# Reading a nanobody's interface with a bacterial transposase

The target was a bacterial IS116/IS110/IS902 transposase C-terminal domain-containing protein, possibly just one domain of it: MQLNTELTREKNRRHAAEFGGARADVIAHDIEINIGHLERRIERMHDSGLKLVRGVPALATKLAHLVSAKGIAETSAMRLLAELLVLPDDLAAPQWVAHAGLDPRPYDSGTSVHRPRRISKVGNRHLRAALYIPALVAIQYEPNVKAFYNKLVTAGKKPMQAVVAVMRKLLHAIWGMLKHDQDFDGEKFFKIATKNA

The starting binder was a 119-residue nanobody, numbered sequentially rather than by an antibody scheme: EVQLVESGGGVVQPGGSLRLSCAASGSISDINIPAWYRQAPGKQRELVALIYDGIPIYSADSVKGRFTISRVNAKDTVYLQMNSLRPEDTALYYCYMVVDDGDGFKEYWGQGTLVTVSS

Folding the sequences together gives this model.
């Protein structure tokens, strides 16, 4: 978290330096060197995080379960674990979906209060971003996820509504995979219709 | 409201290179995910590459090692460097961005820029 903030600050300095002349060229070079150092530090911390996770059998197993789903790479799996492991152990899958802010208007019962923003908007948005990327990739690569997406679009859902539905269903699947120590099972996610006889 | 304007498309020989640019403007929140899609004639739209937080996260298997997505936040510009182009890369290429403004995702599409790879 802190290193990404520093990297953003240095990228903002790079933007400001682009408006200068010869003095700005020297400053821009220094900023590029700093960005390179920060990016290498972030990569080393990521590699250290992977080594730490792989060194704890329970976490290594969870990481492997997540990566078993086409569309979830190690980077995405690490981000998902980081956001999900801070949640209470006794939450059910619908509560994970609510925490991500992915309920289809569940708090808008028609008259009073929009879904309240709870503890951290940043936490919710990070979990959503961590789910969005795997959802897009899985729609393209995972046959059962693609079939679910296509069913929704064919039934009249707008593409983004269908992607959000994929994200919700994927988070349910992730909950089940981590809770029951199982790899991703496309047929449990969505059964592909069998050919007519 | 976000606007995406692509440029850099054109006709190129097999094995050649092109760089597509996407200029982004408007109200872009700090959580945004740029991508490139393409649609070949008679085919479905395909996700080509995706970048998040300055890091390329995804590239389609058909373009791995040949296409590189990158971003310059200062200009709100997203690039797709396309090397070793093949006839099957011929398509209309779309810049895409999803923005998370706290209330949900909003997606934005560019107009598309045509890339033709022909001998």
């Amino acid at each position: 978290m802190q290193l990404n903030t520093e990297l953003t600050r240095e990228k903002n300095r790079r933007h400001a330096a682009e408006f200068g002349g010869a003095r700005a060229d020297v400053i821009a070079h220094d900023i590029e060197i700093n960005i390179g150092h920060l990016e290498r530090r972030i990569e080393r911390m990521h590699d250290s995080g992977l080594k730490l996770v792989r060194g704890v059998p329970a976490l290594a197993t969870k990481l492997a379960h997540l990566v078993s789903a086409k569309g979830i790479a190690e980077t995405s799996a690490m981000r998902l674990l980081a956001e999900l492991l801070v949640l209470p152990d006794d939450l059910a899958a619908p509560q994970w979906v609510a925490h991500a802010g992915l309920d289809p208007r569940p708090y808008d019962s028609g008259t009073s209060v929009h879904r309240p923003r709870r503890i951290s908007k940043v936490g919710n948005r990070h979990l959503r971003a961590a789910l969005y990327i795997p959802a897009l990739v899985a729609i393209q690569y995972e046959p059962n996820v693609k079939a679910f997406y296509n069913k929704l679009v064919t039934a009249g859902k707008k593409p983004m509504q269908a992607v959000v539905a994929v994200m919700r269903k994927l988070l349910h699947a992730i909950w089940g995979m981590l809770k029951h120590d199982q790899d991703f099972d496309g047929e449990k996610f969505f059964k592909i219709a069998t050919k007519n006889a | 409201e976000v606007q995406l304007v692509e440029s850099g498309g054109g006709v190129v020989q097999p094995g050649g290179s092109l760089r597509l640019s996407c200029a982004a403007s408007g109200s872009i929140s700090d959580i945004n995910i740029p991508a490139w899609y393409r649609q070949a004639p008679g085919k479905q739209r395909e996700l080509v590459a995706l970048i998040y937080d300055g890091i390329p996260i995804y590239s389609a298997d058909s373009v791995k090692g040949r296409f590189t997505i990158s971003r310059v936040n200062a200009k709100d510009t997203v690039y797709l460097q396309m090397n070793s182009l093949r006839p099957e890369d011929t398509a209309l290429y779309y810049c895409y961005m999803v923005v998370d403004d706290g209330d949900g995702f909003k997606e934005y599409w560019g107009q598309g820029t045509l890339v033709t790879v022909s001998s």

The site was mostly helical. It included the target's basic R79, R125 and R128 and a largely hydrophobic surface formed by A129, Y132, I133, V137, Y141, M160 and M167. All structures and binding effects here were inferred by computation, not observed. Each round mutated the working design, the best binder up to that point, and was compared with it.

## The CDR loops and the target's arginines

In round 1, with V98->W + D100->L + G102->N, the binder likely ranked far below the working design. All three lay in CDR3. V98 had rested on the target's Y132, D100 had formed a backbone hydrogen bond to target R125 and a salt bridge to R128, and G102 had no stable partner. The variant could not be placed reliably, so the lost charge was only one suspect.

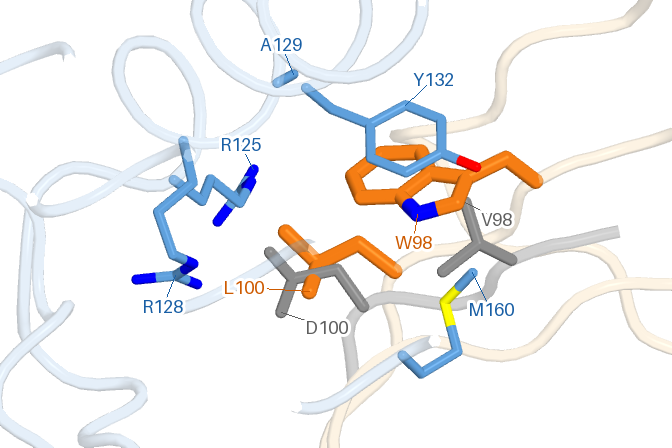
V98->W and D100->L near target R125, R128 and Y132, with old side chains gray, new ones orange and target residues blue. Only one of the repeated predictions is pictured each time, with dashes for its possible hydrogen bonds; a bond that most other predictions lack is treated as absent in the text.

In round 2, it seemed that D30->E + Y52->Q left predicted affinity lower. In CDR1, D30's salt bridge to target R125 vanished even though glutamate kept the charge. In CDR2, Q52 still met target R79 and I133 but lost the tyrosine's contact with A129. A new salt bridge from binder D53 to R79 apparently did not compensate.

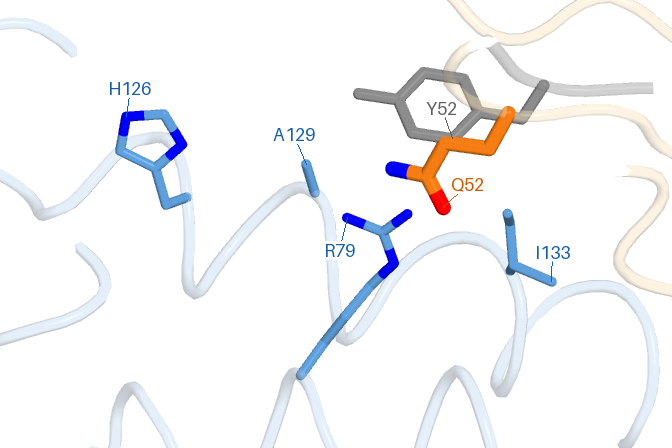
Y52->Q beside target R79, A129 and I133.

Swapped into the working design in round 3, G54->Q + D100->Y severely impaired modelled binding. CDR2's G54 had no lasting contact to lose, whereas tyrosine could not reproduce D100's salt bridge to target R128. No dependable complex emerged, leaving the blame unassigned.

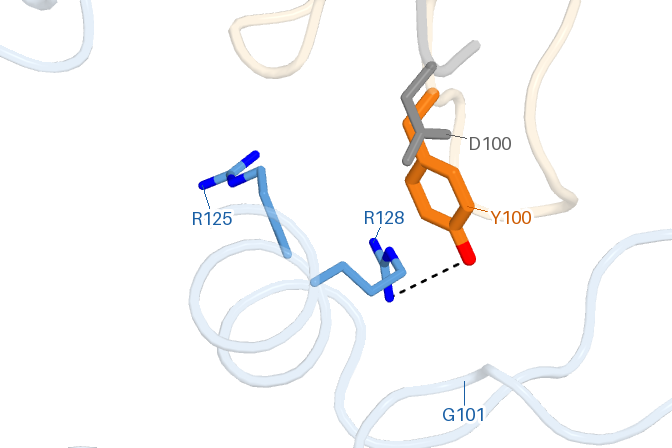
D100->Y near target R125 and R128.

## CDR3 and the surface around target Y132

For round 4's F105->M variant, the predicted strength of binding grew. The CDR3 phenylalanine had touched target R128, Y132, M160 and M167. Methionine kept only Y132 and M167, while binder I55 gained contact with target I42. A flexible hydrophobic chain may have fitted better than a rigid ring, although the contacts alone did not explain the gain. M105 was carried forward.

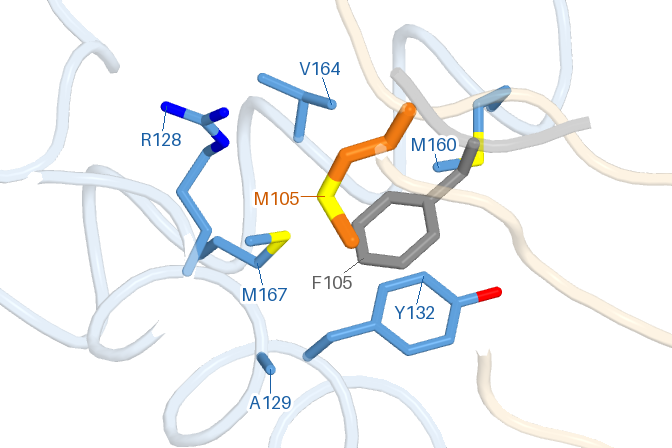
F105->M among target R128, Y132, M160 and M167.

In round 5, with Y96->F, the binder likely ranked alongside the working design. Removing the hydroxyl at the base of CDR3 ended its hydrogen bond to target Y132, and the ring only grazed Y132 and L136. That bond appeared dispensable. The working design kept Y96.

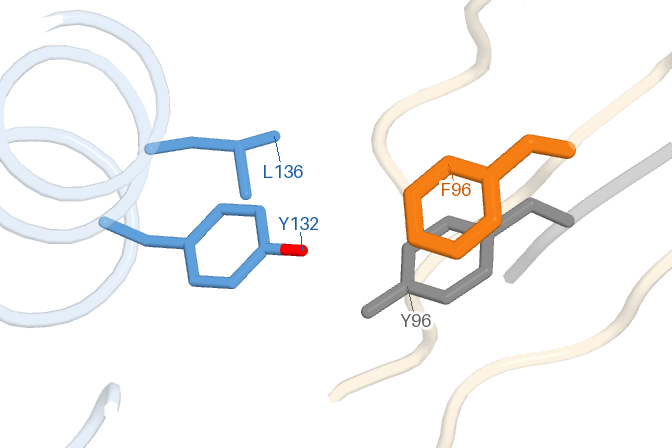
Y96->F beside target Y132 and L136.

## Contacts across the three loops

In round 6, it seemed that I31->R + Y58->G + E107->F left predicted affinity far lower. CDR1's I31 had leaned on target R125 and CDR3's E107 on target M160. CDR2's Y58 had covered target V137 and Y141, hydrogen bonding to Q140 and Y141. No reliable placement was found. Bringing a positive charge toward R125 and deleting an aromatic side chain were both plausible causes.

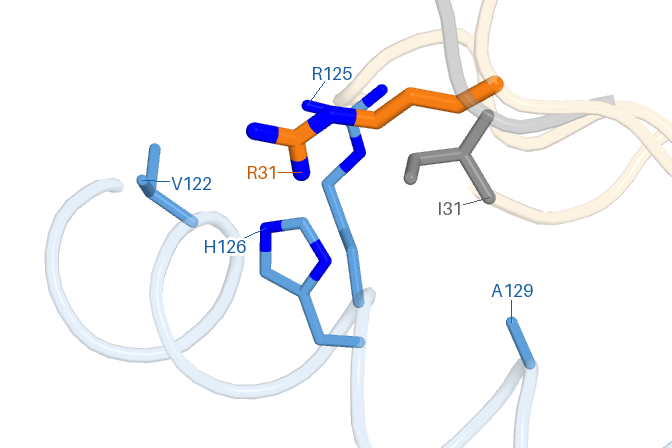
I31->R near target R125, H126 and A129, with the variant laid onto the earlier design's pose.

Introduced in round 7, Y52->N + K106->R weakened modelled binding. Asparagine reached target I133 but no longer R79 or A129, and CDR3's R106 lost the lysine's faint contact with target M160. Binder I55 also left target I42 and H46. As in round 2, losing the broad ring at position 52 may have mattered.

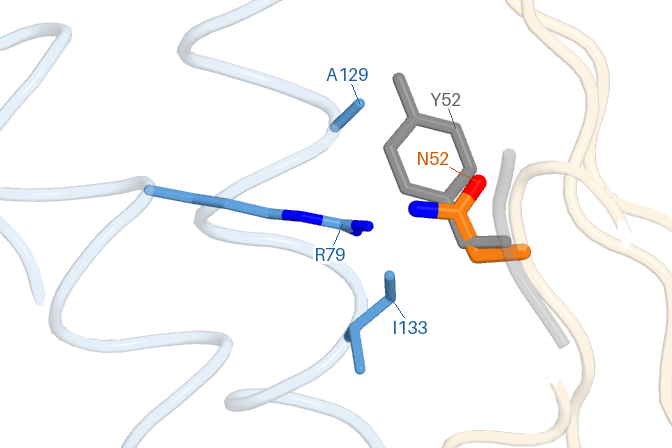
Y52->N near target R79, A129 and I133.

For round 8's G54->I + D100->P + D101->N variant, the predicted strength of binding shrank sharply. Binder G54 and D101 had only brushed target L7 and R125, respectively, while D100 had engaged R125 and R128. Proline lacks both a charge and a backbone NH, and it restricts a loop's shape. The complex was too uncertain to show which mutation mattered.

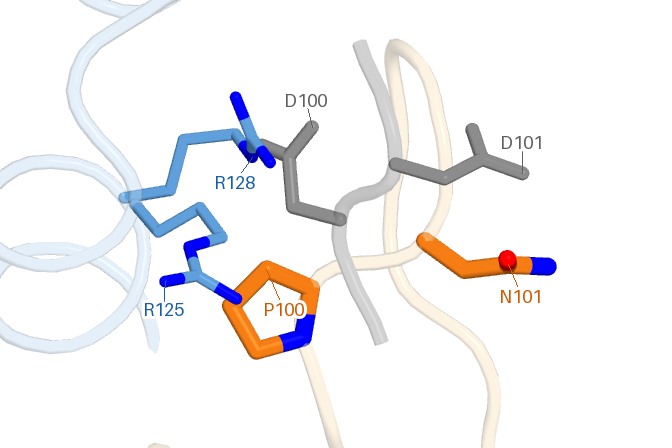
D100->P and D101->N near target R125 and R128.

In round 9, with I55->F + D101->W, the binder likely ranked level with the working design. In CDR2, F55 kept target I42 and exchanged H46 for T75, while W101 found no steady partner. Binder S29 and G102 gained hydrogen bonds to target R125 and R128, respectively, without net benefit. Both mutated positions seemed to tolerate bulk, but neither mutation was kept.

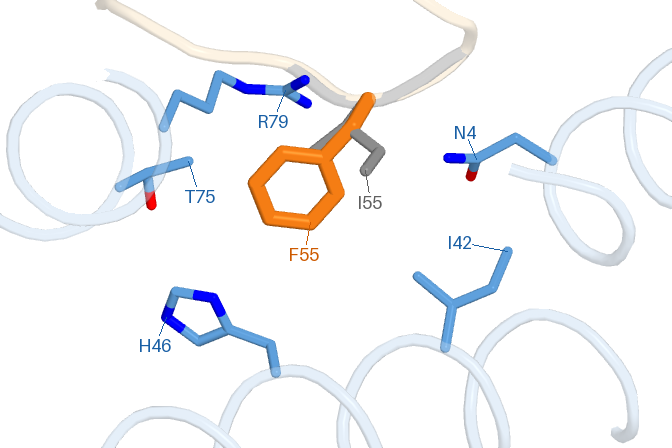
I55->F near target I42, H46 and T75.

## Side-chain length in CDR3 and CDR2

In round 10, it seemed that D100->E left predicted affinity lower. Glutamate preserved the backbone hydrogen bond and packing with target R125 and the salt bridge to R128, and even added a salt bridge to R125. The contacts therefore did not explain the loss. Perhaps the extra methylene strained the loop or cost more flexibility on binding.

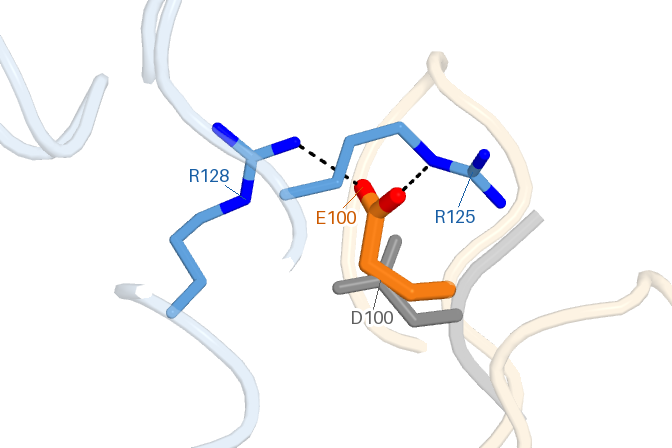
D100->E beside target R125 and R128.

Swapped into the working design in round 11, Y96->V did not appreciably alter modelled binding. Valine made no stable target contact, and binder L47's backbone hydrogen bond to target Q140 and E107's contact with target M160 also disappeared. Together with round 5, this suggested that position 96 needed neither hydroxyl nor ring. The mutation was not adopted.

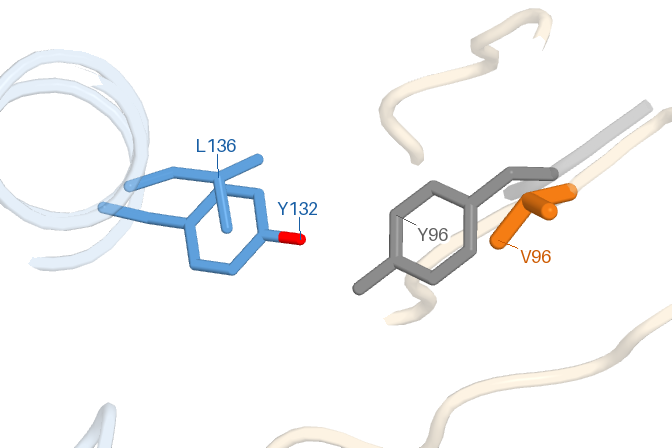
Y96->V near target Y132 and L136.

For round 12's Y52->V + D103->Y variant, the predicted strength of binding fell steeply. Valine retained only target I133, giving up R79 and A129. In CDR3, Y103 lost the aspartate's salt bridge to target K121 and found no replacement. Either loss could have contributed.

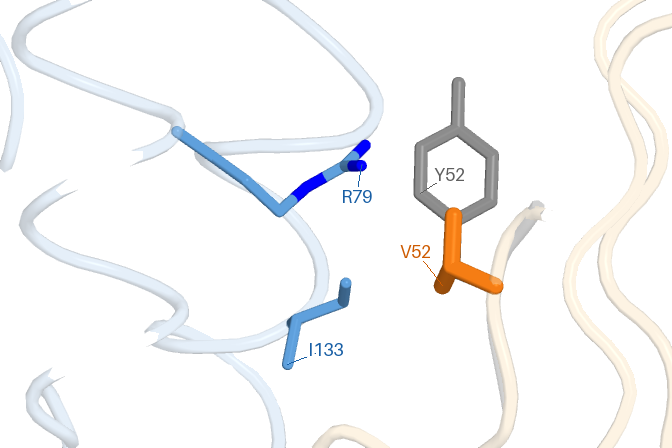
Y52->V near target R79 and I133, with the old binder laid onto the new pose.

## CDR2 and the region around target R79

In round 13, with D53->E + Y96->H, the binder likely ranked above the working design. In CDR2, D53 had hydrogen bonded to target N4, whereas the longer E53 formed a salt bridge with target R79. H96 only skimmed target Y132. The binder also shifted, bringing its framework D61 against target Y141 and its I31 against target H126, while L47's bond to target Q140 was lost. Neither mutation could be credited alone, and both were carried forward.

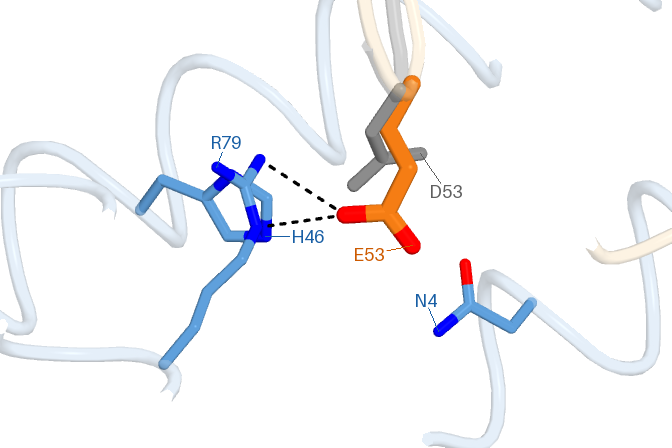
D53->E near target N4, H46 and R79, with the old binder laid onto the new pose.

In round 14, it seemed that I57->S + Y58->F + V98->Y left predicted affinity higher. CDR2's position 57 traded hydrophobic contact with target I133 for a hydrogen bond to R79, which binder Y52's backbone now also engaged. F58 stayed against target V137 and Y141 without the tyrosine's hydrogen bond, and Y98 kept target Y132 but not M160. Binder L47 regained its bond to target Q140. Better polar pairing around R79 may have helped, though no mutation was isolated. All three joined the working design.

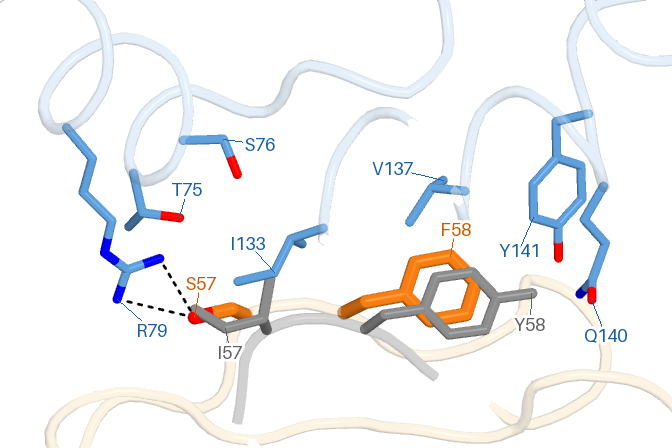
I57->S and Y58->F near target R79, I133, V137 and Y141.

Made in round 15, the E53->D reversion left modelled binding essentially unchanged. Aspartate lost the contacts with target N4 and R79 and sat near the like-charged target E43. An unfavorable approach between binder R71 and target K11 also disappeared, perhaps offsetting this. The tie cautioned against crediting round 13 to the salt bridge alone. E53 stayed.

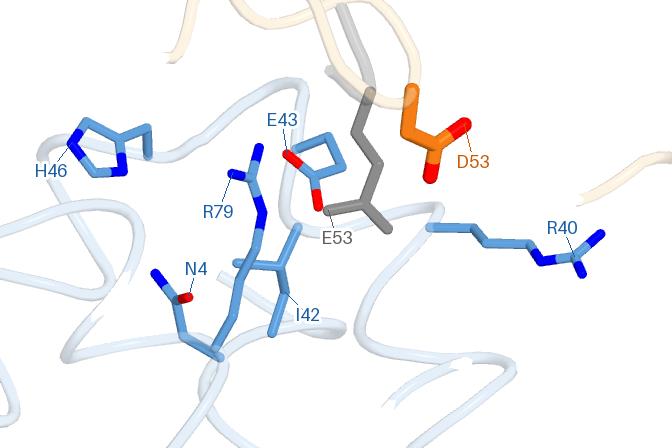
E53->D near target N4, E43 and R79.

For round 16's I31->L + E53->D + G102->L variant, the predicted strength of binding persisted. L31 kept target R125 and H126 and added A129, D53 had no consistent partner, and L102 lightly touched target K121 and V122. The added hydrophobic contact brought no net gain, and none of these mutations was kept.

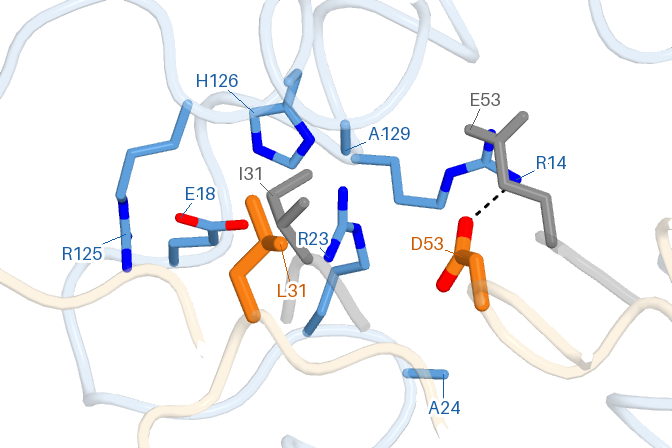
I31->L and E53->D, with target residues including R125, H126 and A129.

## The whole interface

The best design came from round 14 and carried D53->E + I57->S + Y58->F + Y96->H + V98->Y + F105->M. It ranked far above the start in predicted binding, with a confidently modelled interface.

Its sequence was: EVQLVESGGGVVQPGGSLRLSCAASGSISDINIPAWYRQAPGKQRELVALIYEGIPSFSADSVKGRFTISRVNAKDTVYLQMNSLRPEDTALYYCHMYVDDGDGMKEYWGQGTLVTVSS

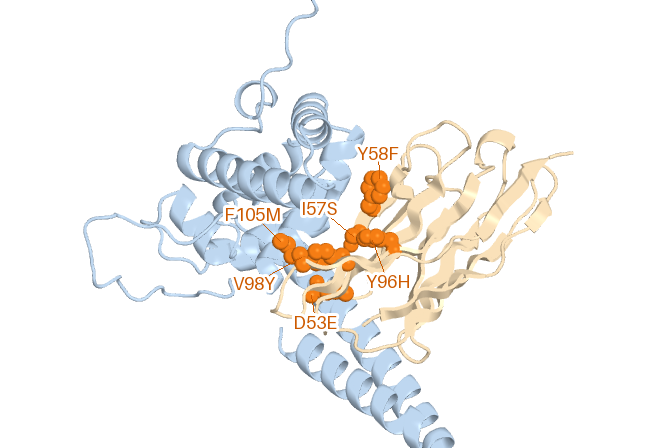
The final complex, with the target pale blue, the binder pale orange and side chains that differ from the start as orange spheres.

The predictions favored acidic binder residues facing target R125 and R128, namely D30 and especially D100, where even glutamate fared worse. Around target R79, they favored the polar partners E53 and S57, though E53 was replaceable. They also favored the broad ring of Y52 spanning target R79, A129 and I133, although its replacements always came with other mutations.

Hydrophobic side chains supplied much of the remaining interface. Binder I33 and L50 met target I133, the aromatic F58 covered target V137 and Y141, and Y98 lay against target Y132. The flexible M105, the only mutation shown to improve the prediction on its own, finished against target R128, V164 and M167. Binder framework residues N73, A74 and D76 added contacts around target R14 but were never varied. Positions 55, 96 and 101 appeared permissive.

The predictions argued against replacing D100 or shrinking Y52 and, less directly, against arginine at binder position 31, glycine at 58 or losing the acid at 103. They favored keeping short acids beside the target's R125 and R128 and well-fitted hydrophobic side chains on its helices over simply adding contacts.